Minibinder design against a Hikeshi-like protein from Pteridaceae

The target is a Hikeshi-like domain-containing protein from the fern family Pteridaceae, possibly a single domain of a longer chain. The binding site lies toward its C-terminal end and is formed by helices, a short stretch of strand and the adjoining loops. All structures and outcomes here are model predictions, and none has been checked by experiment.

Target sequence: MFGVLFPGRSFPMDASSFAQIDSTHWVLDMNLFVGEAYDQVKEMCLFLLNEYSLPPEKALAVYVQSPGSAFQYCGAVQRACPSAVLPLLWPSPGSGQMQIMAPDAAPLTAKIGLSVEDVISLPSLNVGQQQRVEALALKVGENLFNFMQSFCTVDANRLVVPMDILDRWFKKFQDKTKRDPDYLRNFIM

Starting binder: QEKKKSRSEIRKKFKKRIREMRPDLRVIIQYYNSKGVSIKEFLEKLFEFFQKVFEEDVVVVKPQ

A model of the two together, with the target as the first chain:
């Protein structure tokens, strides 16, 4: 149904390498797989084996859990986008409430969970897309900050800028885009 | 020299505030992806986001 590869750390794996909980859920114990270095595993390649692995309305979603944390959504694959390299953003250990609710349960471990879910119930952006958007916002914001520095004074730890500073910046950005059609693509990347 | 230190501190606050306002930024990105808006419209929404980010650290005045 699916395959998994941890870049630089594993050969290709399939569903048989996971503990299957039911027909729609799989779990990998990362402490058994890589020991206490689970949080050094920063990404996972996930792929569907063929176009019939899932119905078109379903996706295979990925979640990670650090010891004692809640599961955190990392992304998904679906028939329309059948493969991805997903960043694994491990939550802080002990940040959830699982360690309170089950005192006689098995030891708390780091896990990767896979779940078949409705495409429409999942976020429109995976974690990698969220990180790219945040990087874009920081890059655009840095460009704007540098522009404001050309016209500012500093008073009481604030920048004092002309009322139209943002309009001036936006016009300059638009003029650059007209002269270089690839400017925005290169800027974003 | 004192101006350079203040600018550096404001820059650090700016970066921190962008990260703190990730929910607002996510809404802007969902708007762009869900509406098929142009890049110009996307930048206009991102511009509005930065106005909120700068509100406390940047004072806007009329030209003298």
């Amino acid at each position: 149904m699916f395959g998994v590869l941890f870049p630089g750390r594993s050969f290709p794996m399939d569903a048989s390498s996971f503990a299957q909980i039911d027909s729609t859920h799989w779990v990998l114990d990362m402490n058994l797989f890589v020991g206490e270095a689970y949080d050094q595993v920063k990404e996972m390649c996930l792929f569907l084996l063929n176009e019939y692995s899932l119905p078109p309305e379903k996706a295979l979603a990925v979640y990670v859990q650090s010891p004692g944390s809640a599961f955190q959504y990392c992304g998904a694959v679906q028939r329309a986008c059948p493969s991805a390299v997903l960043p694994l953003l491990w939550p802080s250990p002990g940040s959830g409430q699982m360690q309170i609710m089950a005192p006689d349960a098995a030891p708390l471990t780091a896990k990767i969970g896979l779940s078949v879910e409705d495409v429409i119930s999942l976020p429109s952006l995976n974690v990698g897309q969220q990180q790219r958007v945040e990087a874009l916002a920081l890059k655009v914001g840095e460009n704007l900050f540098n522009f404001m520095q050309s016209f500012c004074t500093v008073d009481a730890n604030r920048l004092v800028v002309p009322m139209d500073i943002l309009d001036r910046w936006f016009k300059k950005f638009q003029d650059k885009t007209k002269r270089d059609p690839d400017y925005l693509r290169n800027f974003i990347m | 020299q004192e101006k350079k230190k203040s600018r550096s501190e404001i820059r650090k606050k700016f970066k921190k505030r962008i990260r703190e306002m990730r929910p607002d930024l996510r809404v802007i990105i969902q708007y762009y992806n869900s509406k098929g808006v142009s890049i110009k419209e996307f930048l206009e929404k991102l511009f509005e986001f930065f106005q909120k980010v700068f509100e406390e650290d940047v004072v806007v005045v009329k030209p003298q």

The 64-residue binder lays two helices against the target's helices and pairs a strand with the target's Leu159 to Met163. Below, residues numbered up to 64 are the binder's, and those above 100 are the target's. Each step mutates the reference, meaning the best design so far, and is compared with it. Only improvements are carried forward.

Step 1 changes lysine 3 to methionine, and the variant is predicted to bind about as strongly as the reference. Lys3, in the first helix, only grazes the target's Val154, whereas methionine rests against it. This small hydrophobic contact at the rim apparently adds little.

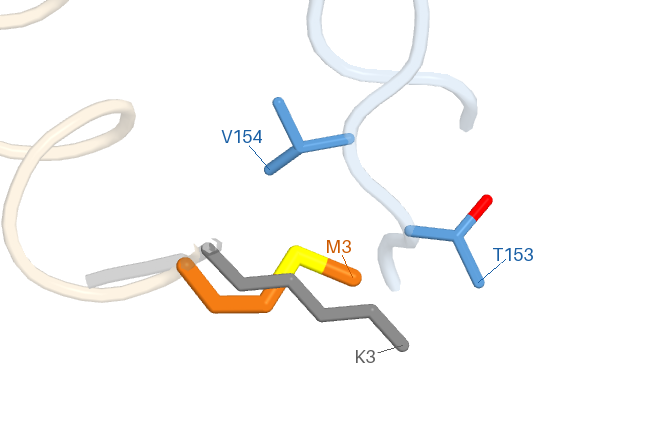
Lysine 3 to methionine near Thr153 and Val154, with the old binder overlaid on the new pose; the old side chain is gray, the new one orange and target residues blue. Only one of the repeated predictions is pictured each time, with dashes for its possible hydrogen bonds; a bond that most other predictions lack is treated as absent in the text.

Step 2 combines isoleucine 39 to alanine with phenylalanine 54 to valine, and the pair likely favors complex formation. Both lie in the second helix. Position 39 loses its contact with Leu184, while position 54 trades Leu144 and Met148 for Leu166. The pose shifts, binder Phe14 reaches Leu144 and Met148, and Arg19 gains a salt bridge to Glu134. Smaller side chains may let the helices settle better, though neither mutation can be credited alone. This design becomes the reference.

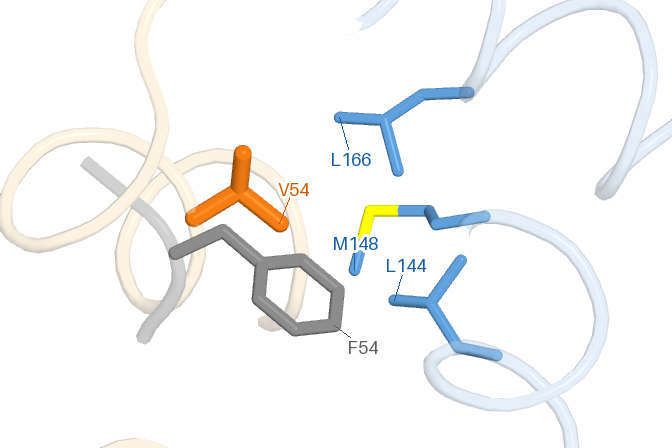
Phenylalanine 54 to valine beside target Leu144, Met148 and Leu166, with the old binder overlaid on the new pose.

In step 3, when serine 6 to threonine is introduced, predicted binding is essentially unchanged. This first-helix position exchanges a hydrogen bond to Asn157 for packing against Val154 and Asn157, seemingly an even trade.

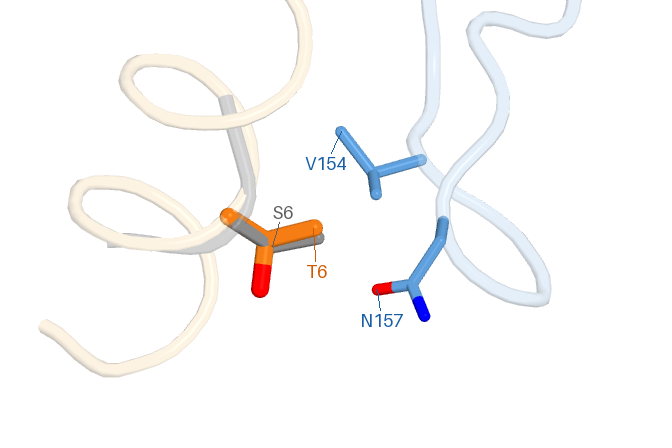
Serine 6 to threonine beside target Val154 and Asn157.

Step 4 pairs isoleucine 18 to leucine with phenylalanine 42 to leucine, and the variant is expected to bind far less strongly than the reference. Ile18 in the first helix lies against Ala137 and Leu138, and Phe42 in the second against Leu184 and Ile188. The variant cannot be placed reliably on the target. Leucine keeps both sites hydrophobic, so shape probably matters, but it is unclear which mutation is responsible.

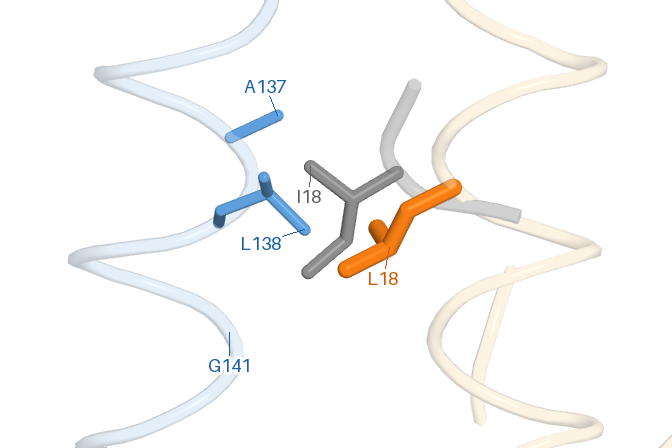
Isoleucine 18 to leucine near target Ala137, Leu138 and Gly141.

In step 5, valine 61 to phenylalanine likely favors complex formation. Val61, on the strand, touches Val160 and makes backbone hydrogen bonds to Val161 and Met163. Phenylalanine gives these up and packs against Val161 and Met163, while binder Val58 gains a backbone bond to Leu159 and Val59 reaches Met148. The strand appears to reseat itself with the ring covering a hydrophobic patch. The mutation joins the reference.

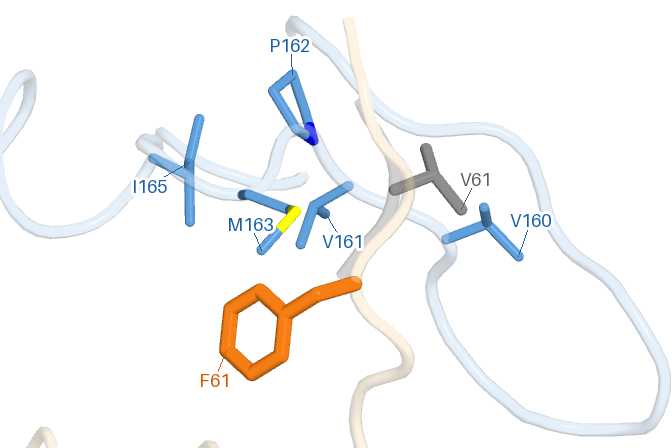
Valine 61 to phenylalanine beside target Val160 to Met163 and Ile165.

In step 6, when isoleucine 10 to tyrosine is introduced, predicted binding is greatly weakened. Ile10, in the first helix, nestles among Phe145, Val154, Asn157, Arg158 and Leu159. Tyrosine keeps all but Val154 and hydrogen bonds to the backbone of Asn157 and Arg158, but binder Arg7 and Val59 each lose a contact. The site probably suits a compact aliphatic group better than a long ring with a polar tip.

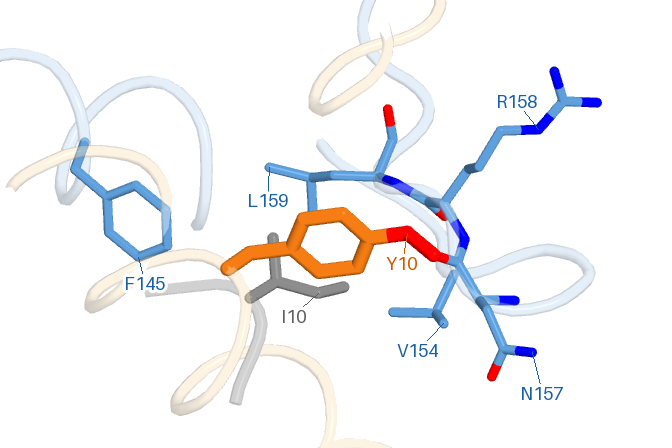
Isoleucine 10 to tyrosine among target Phe145, Val154 and Asn157 to Leu159.

Step 7 changes proline 63 to asparagine, and the variant seems, in the model, to bind about as strongly as the reference. Pro63, in the binder's tail, leans on Met163, while asparagine makes no lasting contact. That contact therefore looks dispensable.

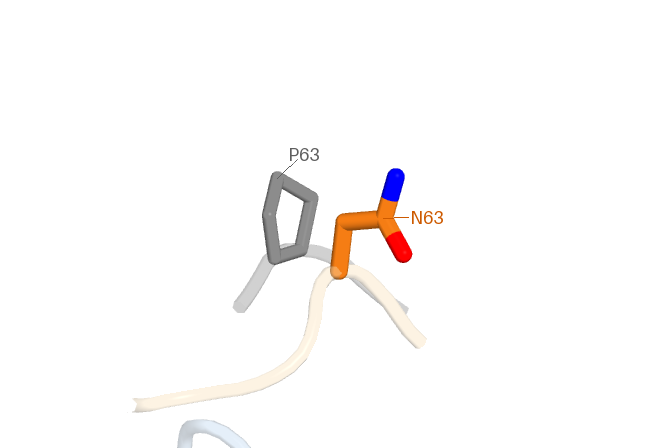
Proline 63 to asparagine, with the old binder overlaid on the new pose and no target residue near enough to show.

In step 8, proline 63 to glutamate likely leaves complex formation unaffected. Glutamate stays against Met163, and the tail appears to accept a charge as readily as a neutral polar group.

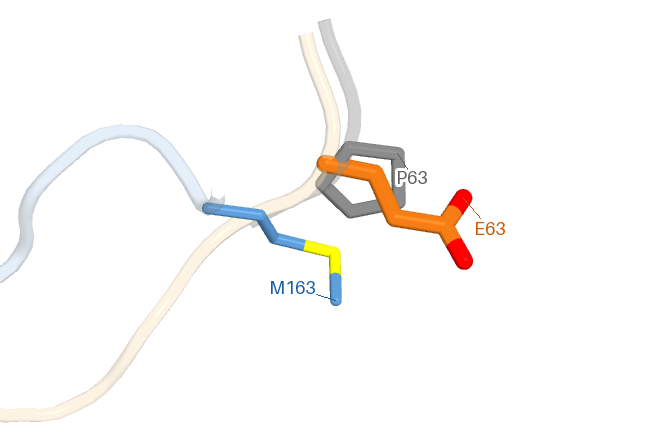
Proline 63 to glutamate beside target Met163.

In step 9, when isoleucine 10 to tyrosine and lysine 15 to phenylalanine are introduced together, predicted binding is weakened. Tyr10 bonds to the backbone of Ala156 through Arg158 but loses Phe145. Further along the first helix, Phe15 replaces the lysine's salt bridge to Glu142 with packing on Gly141 and Glu142, and keeps Leu138. The drop is smaller than with Tyr10 alone, so the lost salt bridge cannot simply be blamed.

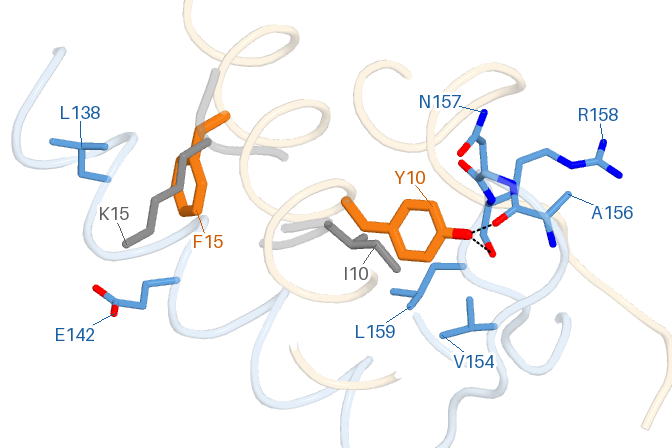
Isoleucine 10 to tyrosine and lysine 15 to phenylalanine, with target Leu138, Glu142, Val154 and Ala156 to Leu159.

Step 10 changes phenylalanine 47 to glycine, and the variant is predicted to bind less strongly than the reference. Phe47, midway along the second helix, packs against Phe170, which glycine hardly reaches. Binder Phe42 and Phe50 also lose contacts. Removing the ring probably leaves a gap, and glycine may loosen the helix as well.

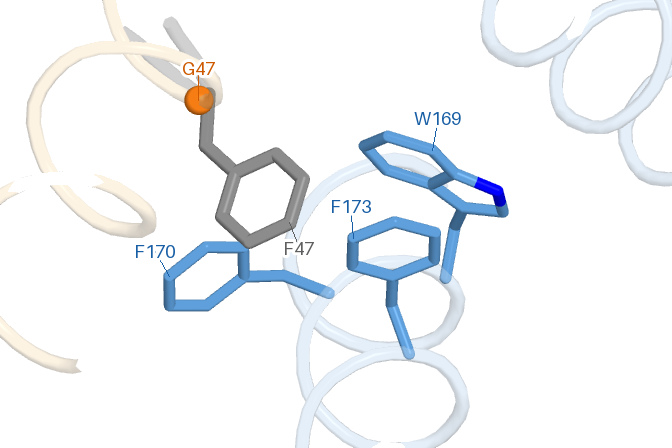
Phenylalanine 47 to glycine near target Trp169, Phe170 and Phe173.

In step 11, arginine 19 to lysine likely leaves complex formation unaffected. Either side chain reaches from the first helix to Leu138, and both offer a long aliphatic stem with a positive tip.

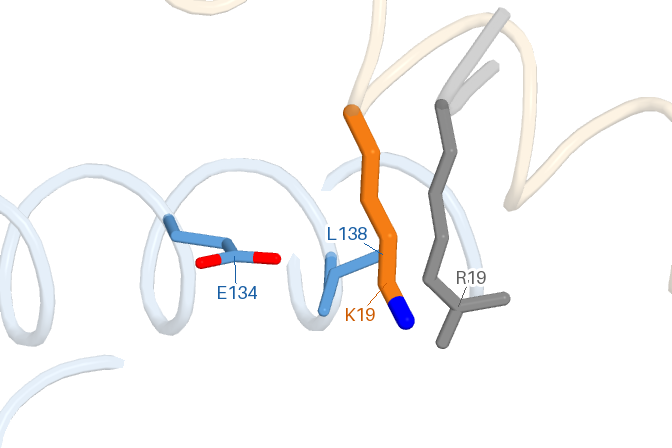
Arginine 19 to lysine near target Glu134 and Leu138.

In step 12, when valine 54 to leucine is introduced, modelled binding stays essentially the same. Both residues touch Met148 and Leu166, so there seems to be room for the extra carbon but no reward for it.

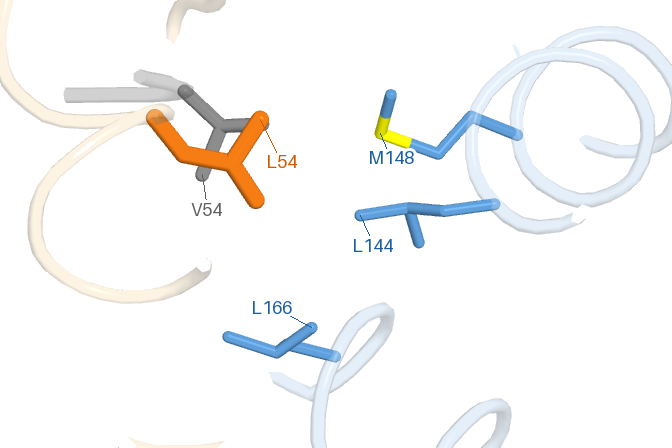
Valine 54 to leucine beside target Leu144, Met148 and Leu166.

Step 13 changes alanine 39 to phenylalanine, and the variant is expected to bind more strongly than the reference. Alanine makes no sustained contact, whereas the ring spans Thr177 and Leu184. Binder Tyr32 also gains Ile188 and Ile29 gains Leu136, although Phe42 and Leu43 each lose a partner. The ring plausibly fills vacant space at this end of the site, and the variant becomes the reference.

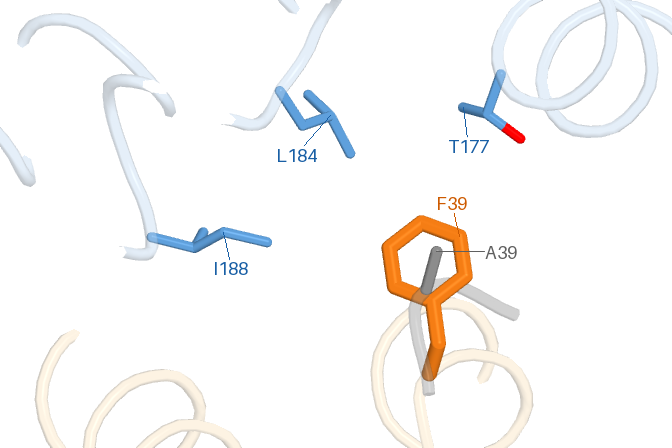
Alanine 39 to phenylalanine beside target Thr177, Leu184 and Ile188, with the old binder overlaid on the new pose.

In step 14, arginine 26 to glutamate likely favors complex formation. Arg26, in the first helix, only brushes Gln130 and Val133, while glutamate settles against Val133. Binder Arg22 picks up Gln130 but loses its salt bridge to Glu134. The contacts do not clearly explain the gain, though glutamate might ease repulsion within a helix rich in positive charge. The mutation is carried forward.

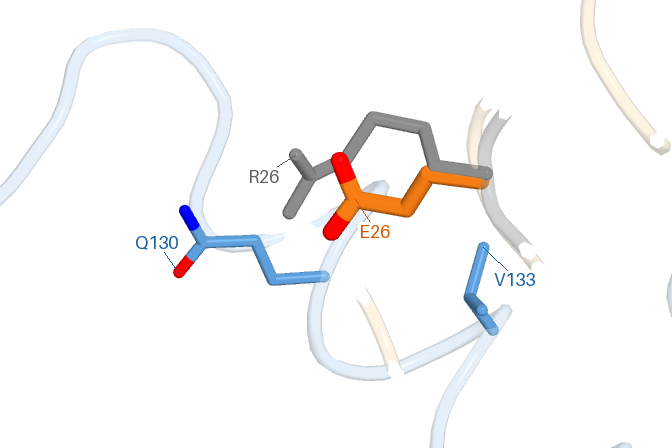
Arginine 26 to glutamate near target Gln130 and Val133.

In step 15, when phenylalanine 47 to tyrosine is introduced, predicted binding is essentially unchanged. The ring still lies against Leu166 and Phe170, and its hydroxyl adds a hydrogen bond to Asp167. Together with the glycine result, this suggests that the ring matters more than the added bond.

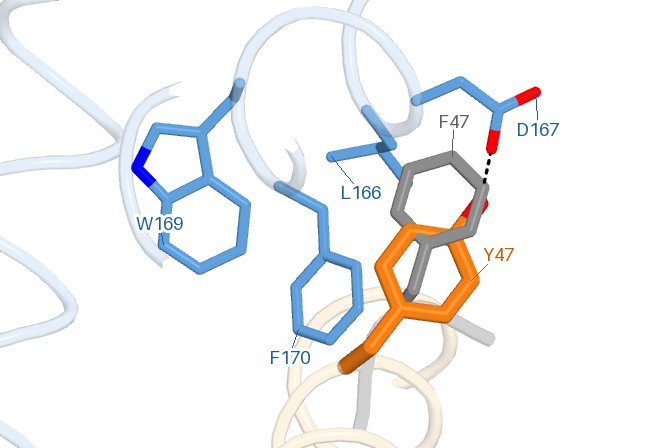
Phenylalanine 47 to tyrosine beside target Leu166, Asp167, Trp169 and Phe170.

Step 16 combines lysine 15 to phenylalanine with valine 60 to leucine, and the variant is predicted to bind less strongly than the reference. Phe15 again trades the Glu142 salt bridge for packing. On the strand, Leu60 keeps valine's contact with Arg158 and its backbone bonds to Leu159 and Val161, and adds Val160. Binder Arg7, Arg11 and Ile18 each lose a contact, but this step cannot separate the two mutations.

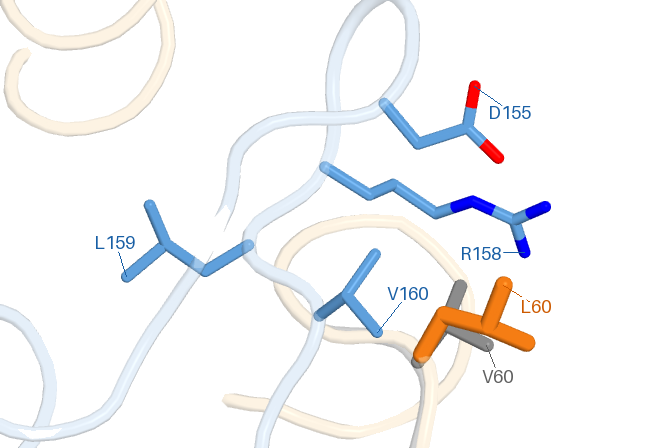
Valine 60 to leucine near target Asp155 and Arg158 to Val160.

In step 17, isoleucine 10 to tyrosine, applied to the current reference, likely disfavors complex formation by a wide margin. Tyrosine retains all of isoleucine's partners, adds Val154 and again bonds to the backbone of Asn157 and Arg158. The contacts alone do not account for the loss, which may reflect crowding or the cost of burying a hydroxyl.

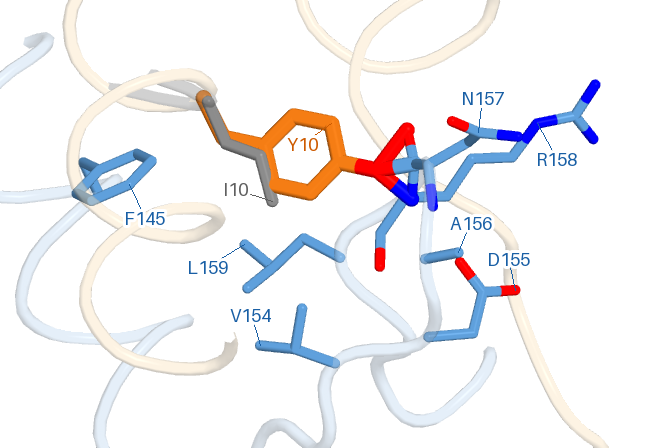
Isoleucine 10 to tyrosine among target Phe145 and Val154 to Leu159, with the old binder overlaid on the new pose.

In step 18, when valine 60 to leucine is introduced alone, predicted binding is weakened. Position 60 loses Arg158 and its backbone bonds to Leu159 and Val161, and touches Met163 instead. The bond to Leu159 from binder Val58 passes to Asp57, as though the strand has slipped. Beta-branched valine favors strand geometry more than leucine does, which could underlie both this result and step 16.

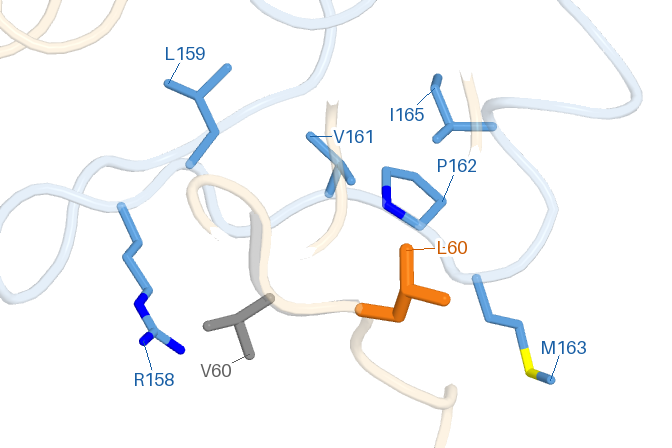
Valine 60 to leucine near target Arg158, Leu159, Val161 to Met163 and Ile165.

The best design overall is the one from step 14, which is predicted to bind far better than the start and has a confidently modelled interface. Its net changes are arginine 26 to glutamate, isoleucine 39 to phenylalanine, phenylalanine 54 to valine and valine 61 to phenylalanine.

Final binder: QEKKKSRSEIRKKFKKRIREMRPDLEVIIQYYNSKGVSFKEFLEKLFEFFQKVVEEDVVVFKPQ

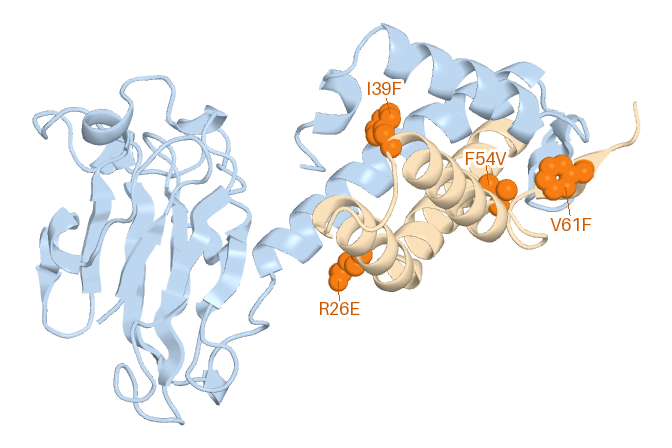
The final complex, with the target in pale blue, the binder in pale orange and side chains that differ from the start as orange spheres.

For this target, the predictions favor a well-fitted hydrophobic face on two helices, joined by a paired strand. On the binder's first helix, they favor compact isoleucine at 10, against the target's Phe145 and Leu159, and glutamate over arginine at 26. Phe14 and Ile18 cover the target surface from Ala137 to Phe145, flanked by salt bridges from Arg11 and Lys15 to Glu142, though these positions are not tested singly. On the second helix, the predictions favor phenylalanine at 39 by Thr177 and Leu184, an aromatic ring at 47 against Phe170, and valine or leucine at 54. On the strand, they favor valine at 60, bonded to the target's backbone, and phenylalanine at 61 over Val161 and Met163. Positions 3, 6, 19 and 63 tolerate the substitutions tried. The models argue against tyrosine at 10, glycine at 47, leucine at 60 and leucines at 18 and 42 together, and they give no sign that an extra side-chain hydrogen bond is enough to improve a design.